# Mutating a nanobody against a bacterial DUF86 domain-containing protein

The surface covered by the nanobody lay across two helical stretches of the target, a bacterial DUF86 domain-containing protein, and extended onto the loops that follow them. It mixed aliphatic side chains with threonines and charged residues. All structures and effects described here came from a structure prediction model, not from measurement, and may not reflect real binding.

Target sequence: MRPEDTVRLRHLTEAATKAIGYSTDRTRADLDSDELLRLGLTKLVEIVGEAAKQVSPEVRTSYPEVPWTAAARMRDRLIHHYFDINLDLLWQTVTTDLPQLLAALPDIDDADPDLV

Starting nanobody: QVQLQESGGGLVQAGGSLRLSCAASGRTSSIVLVGWFRQAPGKEREFVAAIVIKVGFTNYADSVKGRFTISRDNAKNTVYLQMNSLKPEDTAVYYCAALVIVNPTSTSHYWGQGTQVTVSS

Backbone model:
């Protein structure tokens, strides 16, 4: 795996893990009442999507079981009319789709992925 | 289902070190990530560190970066938190949590019972 792709996967993983962490001990209703949580989770999903877009064709071809296209489009799926955000879909993305994306990622042995 | 058991807490002087362990049992192959959280008296539980089990990538709260290290031993189904340069502000009950895929469309969190860490000045 090229170093550039390892960086992109690390950014994707970091953003996804932060979003999952911020939603831990929270509820769907908190997206209605906590603007900072709502905006923060939306931004982290955008970062996941941008990192997924930038992964090379070689990595996408090597790991076709990873939902690269769905990950890249995560932010776009949330937007309604007049830039309104679908909060039910945001909650599903963070609590279900991001964990499943992380579980689908390839085993990365060519770098030192276990440590900082 | 998954069960988590924390250990390694205790009393330590400021500047000291402790190593926490989180041993997982049950259906551990479904664990996606393990995280450490902490709760000081009168405060809400806060994120400390996490590791994605399959790839080993880590994430840390800003307050612990450079001092704490999360690691895994997948053969033992155990995640560790090495805590160095401890401060009184790190005093809390530390919980490990596992995020598990239950079926193709749902996930669940499993929590340990917590271990007390006390840092005296």
């Amino acid at each position: 795996m090229r170093p550039e792709d390892t960086v992109r996967l690390r950014h994707l993983t970091e953003a996804a893990t932060k979003a999952i962490g911020y939603s831990t001990d929270r509820t769907r209703a908190d997206l209605d009442s906590d603007e900072l949580l709502r905006l923060g989770l939306t931004k982290l999903v955008e970062i996941v999507g941008e990192a997924a877009k930038q992964v090379s064709p070689e990595v996408r071809t090597s790991y076709p079981e990873v939902p690269w296209t769905a990950a890249a489009r995560m932010r776009d799926r949330l937007i309604h009319h007049y830039f309104d955000i679908n909060l039910d879909l945001l909650w599903q993305t963070v609590t279900t789709d991001l964990p499943q994306l992380l579980a689908a990622l390839p085993d990365i042995d060519d770098a030192d992925p276990d440590l900082v | 289902q998954v069960q988590l058991q924390e250990s390694g807490g205790g009393l330590v002087q400021a500047g000291g070190s402790l190593r926490l362990s989180c041993a997982a049992s049950g259906r551990t192959s479904s664990i996606v990530l393990v995280g450490w959280f902490r709760q000081a008296p009168g405060k809400e539980r806060e994120f400390v560190a996490a590791i994605v089990i399959k790839v080993g990538f880590t994430n840390y709260a800003d307050s612990v970066k450079g001092r704490f290290t999360i690691s895994r031993d997948n053969a033992k189904n155990t995640v560790y938190l090495q805590m160095n340069s401890l401060k009184p502000e790190d005093t809390a009950v530390y919980y490990c949590a596992a995020l598990v895929i239950v079926n193709p469309t749902s996930t669940s969190h499993y929590w340990g019972q917590g271990t007390q860490v006390t840092v005296s000045s």

Residues are numbered sequentially along each chain, not by an antibody scheme. Each trial mutated the nanobody and was compared with its parent sequence, the best design up to that point.

## Trial 1

T105→S altered a CDR3 threonine that only grazed the target's T96 and Q100. By the model, binding was about as likely as before, and the parent sequence was retained. Serine grazed the same residues, suggesting that the threonine methyl group contributed little.

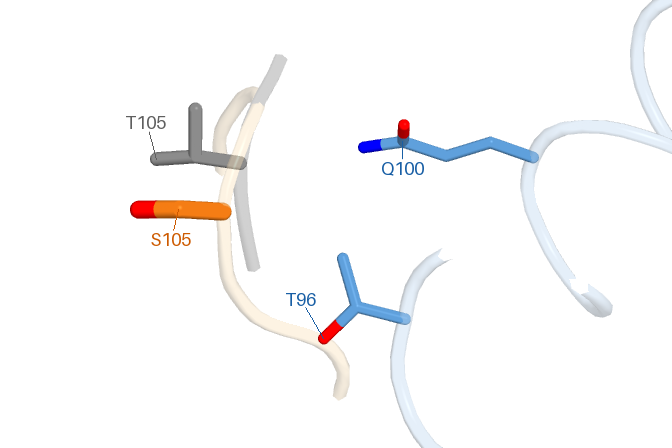
T105→S near the target's T96 and Q100, with the old side chain in gray, the new one in orange and target residues in blue. Throughout, dashed lines are the polar contacts of just the one model drawn; only those that persist from model to model count as bonds in the text.

## Trial 2

V55→T replaced a CDR2 valine in light contact with the target's L105 and P106. The model judged the variant less likely to bind, and it was discarded. No reliable pose emerged. Since threonine resembles valine in shape, its hydroxyl may have been unwelcome beside these nonpolar residues.

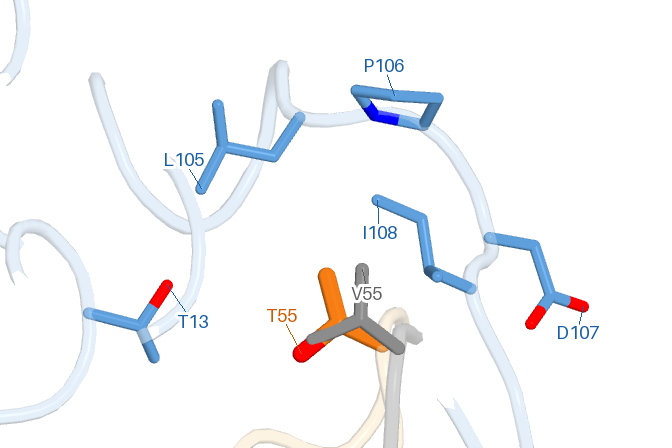
V55→T with the target's L105, P106 and I108.

## Trial 3

H109→W exchanged a CDR3 histidine that hydrogen-bonded to the target's T24. This variant was far more likely to bind, by the model, and became the parent sequence. Tryptophan gave up the hydrogen bond and rested against the target's I20. Covering that hydrophobic side chain with a broad ring was probably worth more than the polar contact.

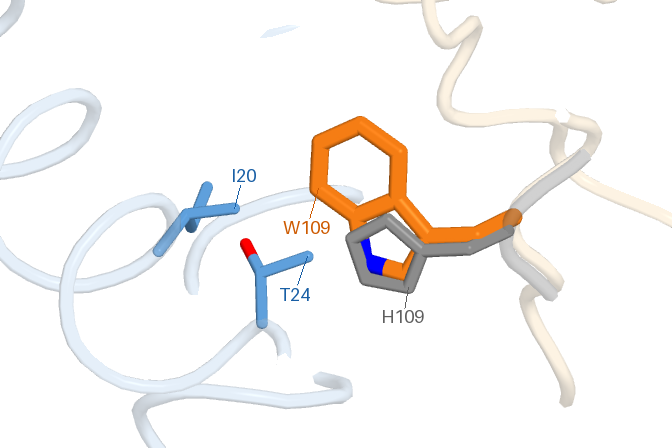
H109→W beside the target's I20 and T24.

## Trial 4

I53→A in CDR2 was combined with I101→M, T107→P and S108→E in CDR3. The nanobody's I53 and S108 had no stable target contacts. Its I101 lay against the target's Q100, while T107 touched the target's P99 and hydrogen-bonded to the backbone of T95. The predicted likelihood of binding rose, and all four mutations were carried forward.

M101 reached both P99 and Q100 on the target, and P107 kept the P99 contact without the hydrogen bond. A53 and E108 made no lasting contact. The framework residue F47 gained the target's G21 and Y22, while the nanobody's P104 lost a backbone hydrogen bond to Q100. Closer nonpolar packing may explain the gain, but no single mutation could be credited.

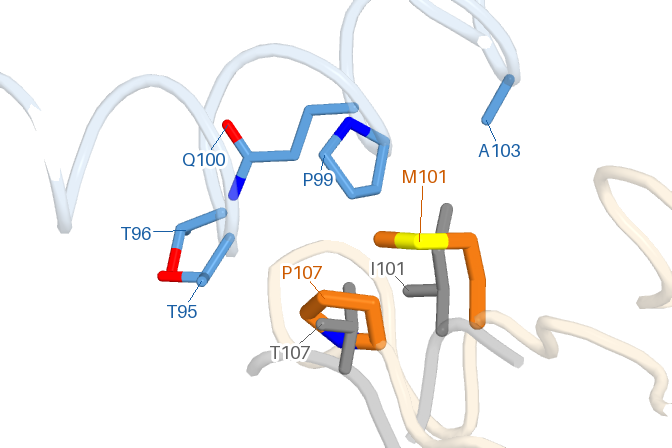
T107→P and I101→M with the target's T95, P99 and Q100.

## Trial 5

P107→V replaced the proline lying against the target's P99. Binding became less likely in the model, so proline stayed. Valine still touched P99, but the nanobody's M101 no longer did, and its F47 lost the target's G21 and Y22. Proline's rigid backbone may have held CDR3 in a shape that supported these other contacts.

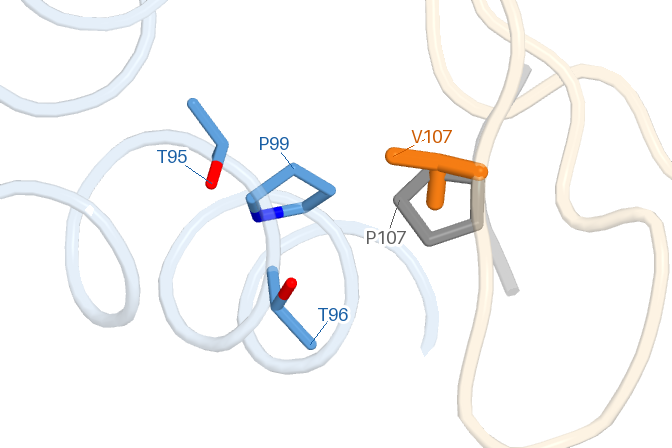
P107→V near the target's T95, T96 and P99.

## Trial 6

V55→W and N59→Y both lay in CDR2. In the parent sequence, V55 sat against the target's L105 and I108, while N59 touched E14, T17 and K18 and hydrogen-bonded to the E14 backbone. The pair was rejected as far less likely to bind, by the model.

Tryptophan extended to the target's M1, L9 and P106, but tyrosine retained only T17, and the nanobody's V52 lost the target's T13. Either large ring could have disturbed the seating of the loop.

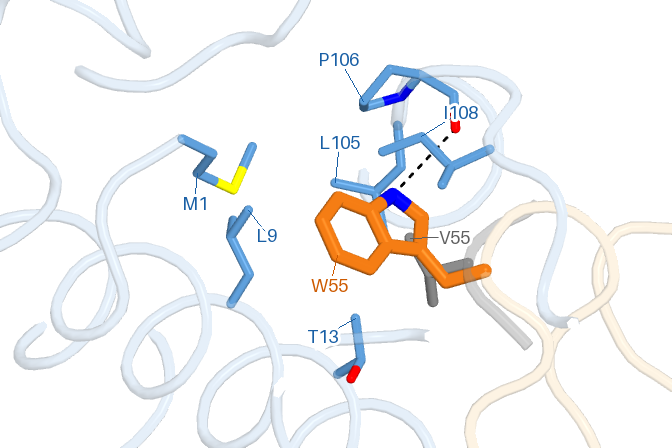
V55→W among the target's M1, L9, L105, P106 and I108.

## Trial 7

V52→I, F57→L, P104→L and P107→E were introduced together. On the target, V52 had contacted T13, F57 had covered L9, R10 and T13, P104 had skimmed Q100, and P107 had met P99. The model made binding far less likely, and none was kept. It gave no dependable pose. Losing the aromatic ring or placing a charge against the target's P99 could have been costly, but the effects were inseparable.

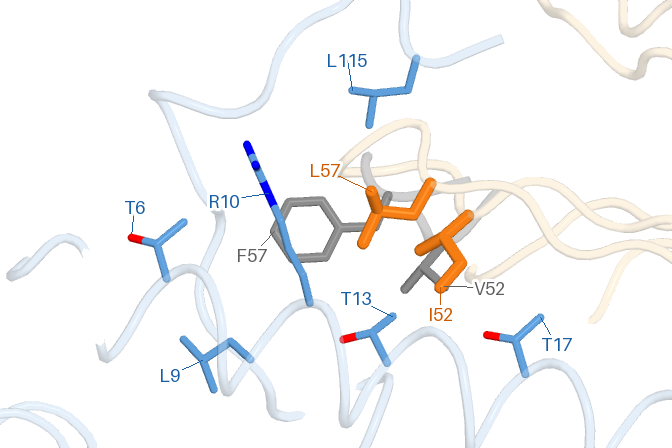
F57→L and V52→I with the target's L9, R10, T13 and T17.

## Trial 8

T105→Q changed a residue whose backbone now hydrogen-bonded to the target's Q100. The predicted chance of binding was essentially unchanged, as was the parent sequence. Glutamine only brushed the target's T96 and Q100, and the backbone of the nanobody's P104 took over the hydrogen bond, which may have offset the loss.

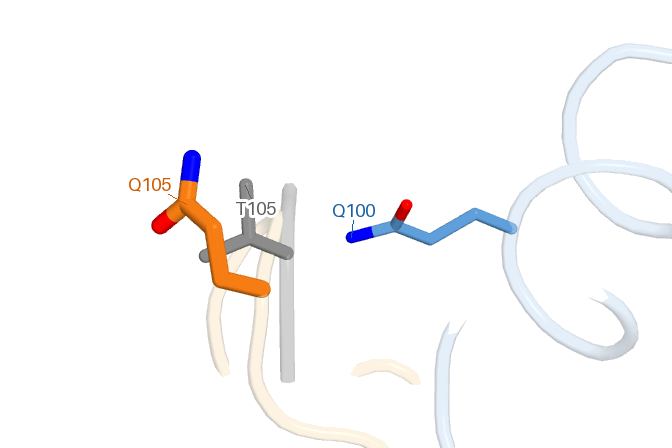
T105→Q beside the target's Q100.

## Trial 9

K54→R substituted a CDR2 lysine that lay on the target's L105 and hydrogen-bonded to the backbone of A103. The variant was about equally likely to bind, by the model, and was not adopted. Arginine contacted both residues and bonded to the L105 backbone instead. Either long, basic side chain seemed able to serve here.

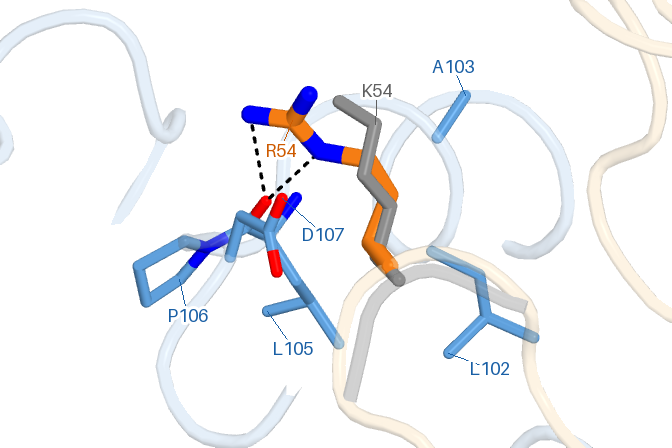
K54→R with the target's A103 and L105.

## Trial 10

L33→I in CDR1 accompanied V52→M. The leucine had lightly touched the target's T17, I20 and L102, and the valine had rested on T13. By the model, the double mutant was much less likely to bind, and it was dropped.

Isoleucine settled against the target's T17 and L102, and methionine against T13 and L102. The nanobody's M101 gained the target's A103, while V55 lost L105. These mostly added contacts did not explain the decline.

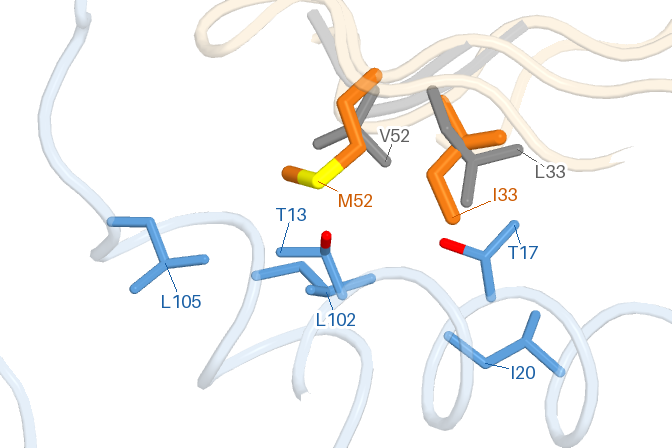
V52→M and L33→I with the target's T13, T17, I20 and L102.

## Trial 11

P104→Q replaced a CDR3 proline at the fringe of the target's Q100. The model saw no appreciable difference in the likelihood of binding, so the parent sequence stood. Glutamine formed no persistent contact, consistent with a peripheral position.

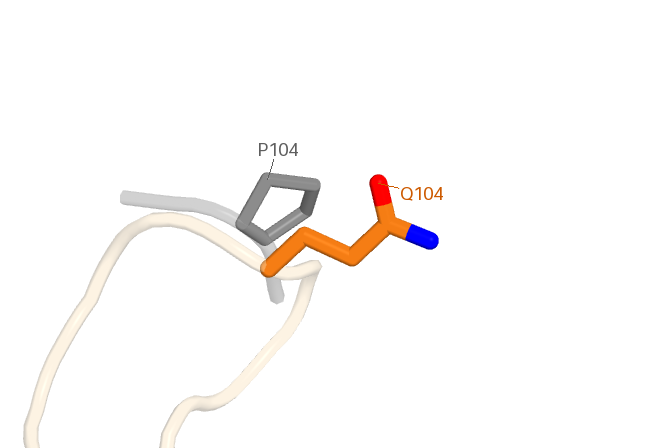
P104→Q, with no target residue close enough to be drawn.

## Trial 12

V32→W was paired with A50→H. The CDR1 valine had fitted against the target's L102 and A103, and the CDR2 alanine had just reached T17. Predicted binding became far less likely, and both mutations were abandoned. The model could not place the nanobody with confidence, perhaps because one or both rings needed more room than was available.

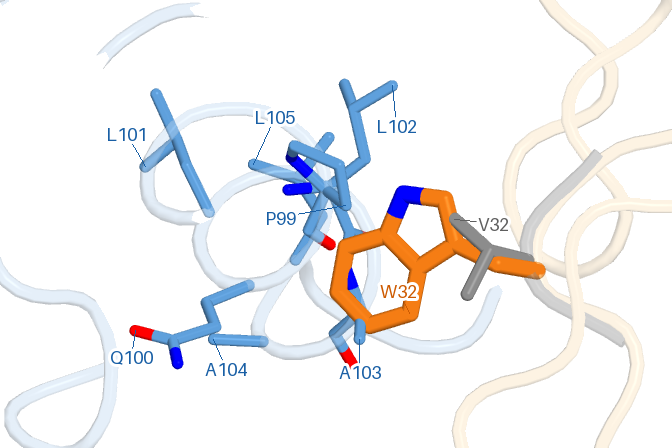
V32→W laid onto the earlier design's pose, near the target's L102 and A103.

## Trial 13

V55→T was tried again, now with P107→T. Valine had contacted the target's L105 and I108, and proline its P99. The combination was far less likely to bind, by the model, and was set aside.

Both threonines kept those contacts. The nanobody's K54 even gained a salt bridge to the target's D107, and F57 reached I108, but M101 lost P99, as in trial 5. A hydroxyl on a hydrophobic patch and a looser CDR3 may both have contributed.

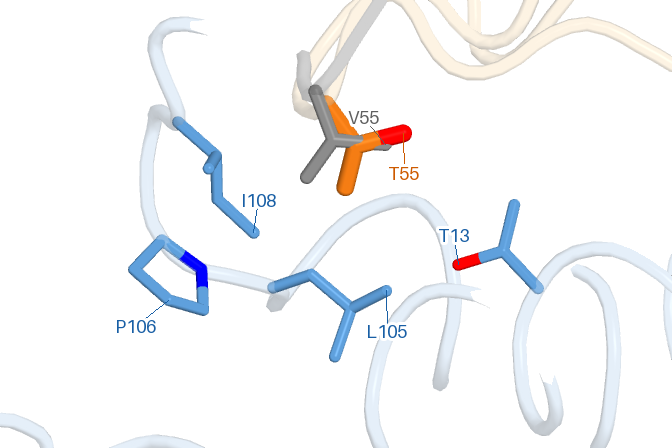
V55→T with the target's L105, P106 and I108.

## Trial 14

A50→P and P104→D changed residues that had only marginal contact with the target's T17 and Q100, respectively. The model rated this variant more likely to bind, making it the new parent sequence.

P50 pressed against the target's T17, whereas D104 had no stable partner. The nanobody's N59 traded packing on T17 and its bond to the E14 backbone for a hydrogen bond to T17, and F47 lost the target's Y22. A better fit around T17 was a plausible cause, although neither mutation was tested alone.

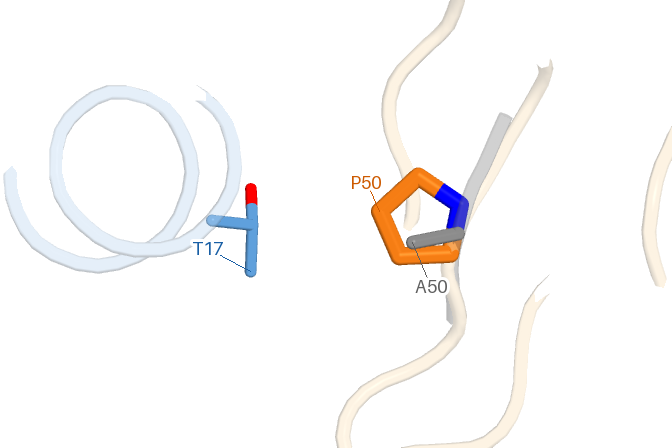
A50→P beside the target's T17.

## Trial 15

V32→G, P50→M, V55→L and F57→L were made at once. On the target, V32 had met L102 and A103, P50 had met T17, V55 had lain on L105 and I108, and F57 had spanned L9, R10 and T13. The modelled likelihood of binding fell sharply, and the parent sequence was kept.

The pose shifted. Glycine made no steady contact, M50 stayed on the target's T17, L55 touched L105 and D107, and L57 held only T13. The nanobody's V52 and K54 also lost contacts, while L33, N59 and M101 gained some. Reduced packing at positions 32 and 57 may have unseated the binder, though individual effects remained unresolved.

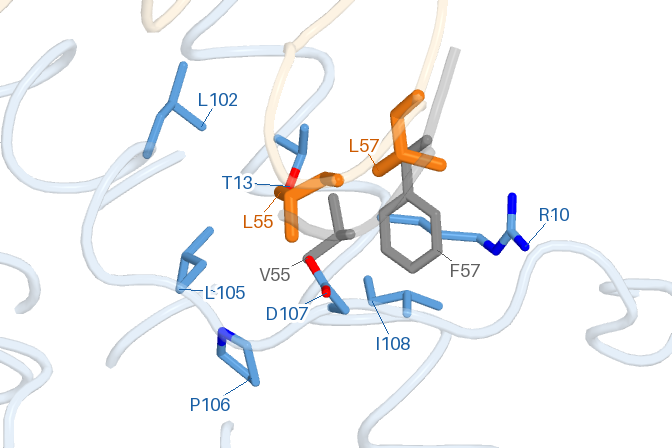
V55→L and F57→L with the target's T13, L105, D107 and I108.

## Trial 16

V55→R altered only the valine resting on the target's L105 and I108. By the model, the variant was far less likely to bind, and valine was retained.

Arginine lay against the target's L9 and L105 and formed both a salt bridge and a backbone hydrogen bond with D110. However, the nanobody's K54 lost the target's L105, F57 exchanged L9 for E14, and N59 lost its bond to T17. The new ion pair apparently could not repay the disruption from a long, charged residue on this nonpolar patch.

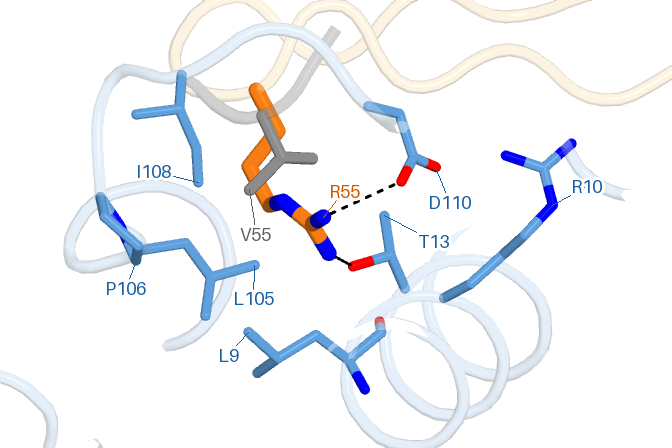
V55→R with the target's L9, L105, I108 and D110.

## Trial 17

V52→L and V55→M replaced valines that contacted the target's T13 and L102, and its L105 and I108, respectively. Binding was predicted to be about as likely as for the parent sequence, which remained in place.

Leucine added the target's T17, and methionine touched L9, L105 and P106. The nanobody's K54 gained P106 and a bond to the A103 backbone, but lost L105 and its backbone bond to I108. These nonpolar replacements seemed tolerated together, with gains and losses roughly balanced.

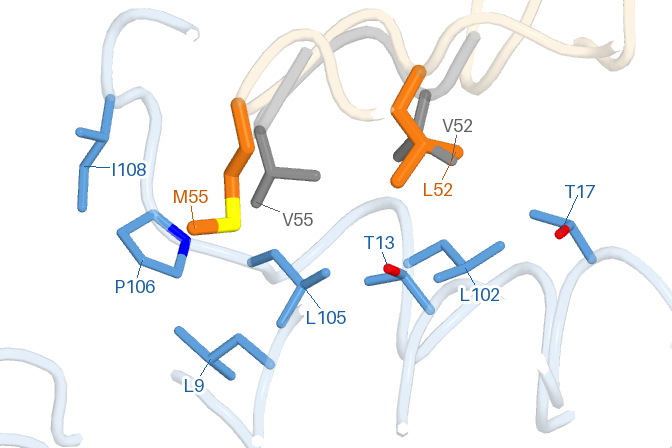
V55→M and V52→L with the target's L9, T13, T17, L102, L105 and P106.

## The resulting design

The best design came from trial 14 and carried A50→P, I53→A, I101→M, P104→D, T107→P, S108→E and H109→W. By the model, it was far more likely to bind than the starting nanobody, and its interface was predicted with confidence.

Final nanobody: QVQLQESGGGLVQAGGSLRLSCAASGRTSSIVLVGWFRQAPGKEREFVAPIVAKVGFTNYADSVKGRFTISRDNAKNTVYLQMNSLKPEDTAVYYCAALVMVNDTSPEWYWGQGTQVTVSS

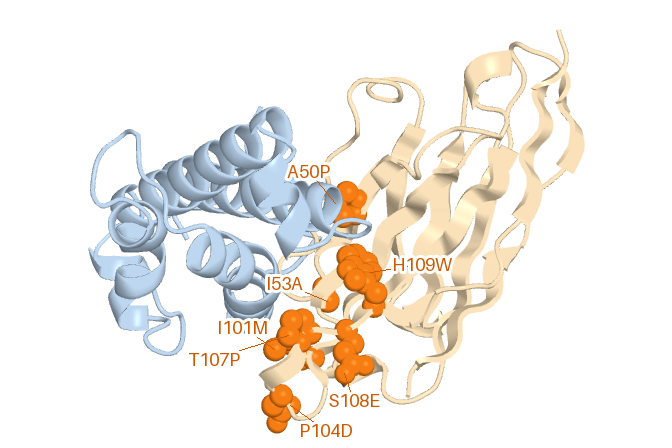
The final complex, with the target in pale blue, the nanobody in pale orange and side chains that differ from the start as orange spheres.

## What the target wants from a binder

The predictions favored close nonpolar packing. The clearest case was a large aromatic residue at nanobody position 109, covering the target's I20 and T24. Around the target's P99, they favored a rigid proline at binder position 107, accompanied by L99 and M101.

The preferred design also placed V32 and V52 on the target's L102, V55 on L105 and I108, F57 across L9, R10 and T13, and P50 with hydrogen-bonding N59 at T17. Evidence for most of these came only from combined mutations. The framework residues R45 and R72 formed salt bridges with the target's D25 and D110, but were never varied. Binder position 54 accepted either lysine or arginine, and positions 104 and 105 tolerated the polar residues tried.

The predictions disfavored polar or charged side chains at binder position 55 and loss of proline at 107. Less certainly, they argued against bulky rings at 32, 50, 55 or 59 and against removing the ring at 57. Additional contacts, even salt bridges, did not by themselves make predicted binding more likely.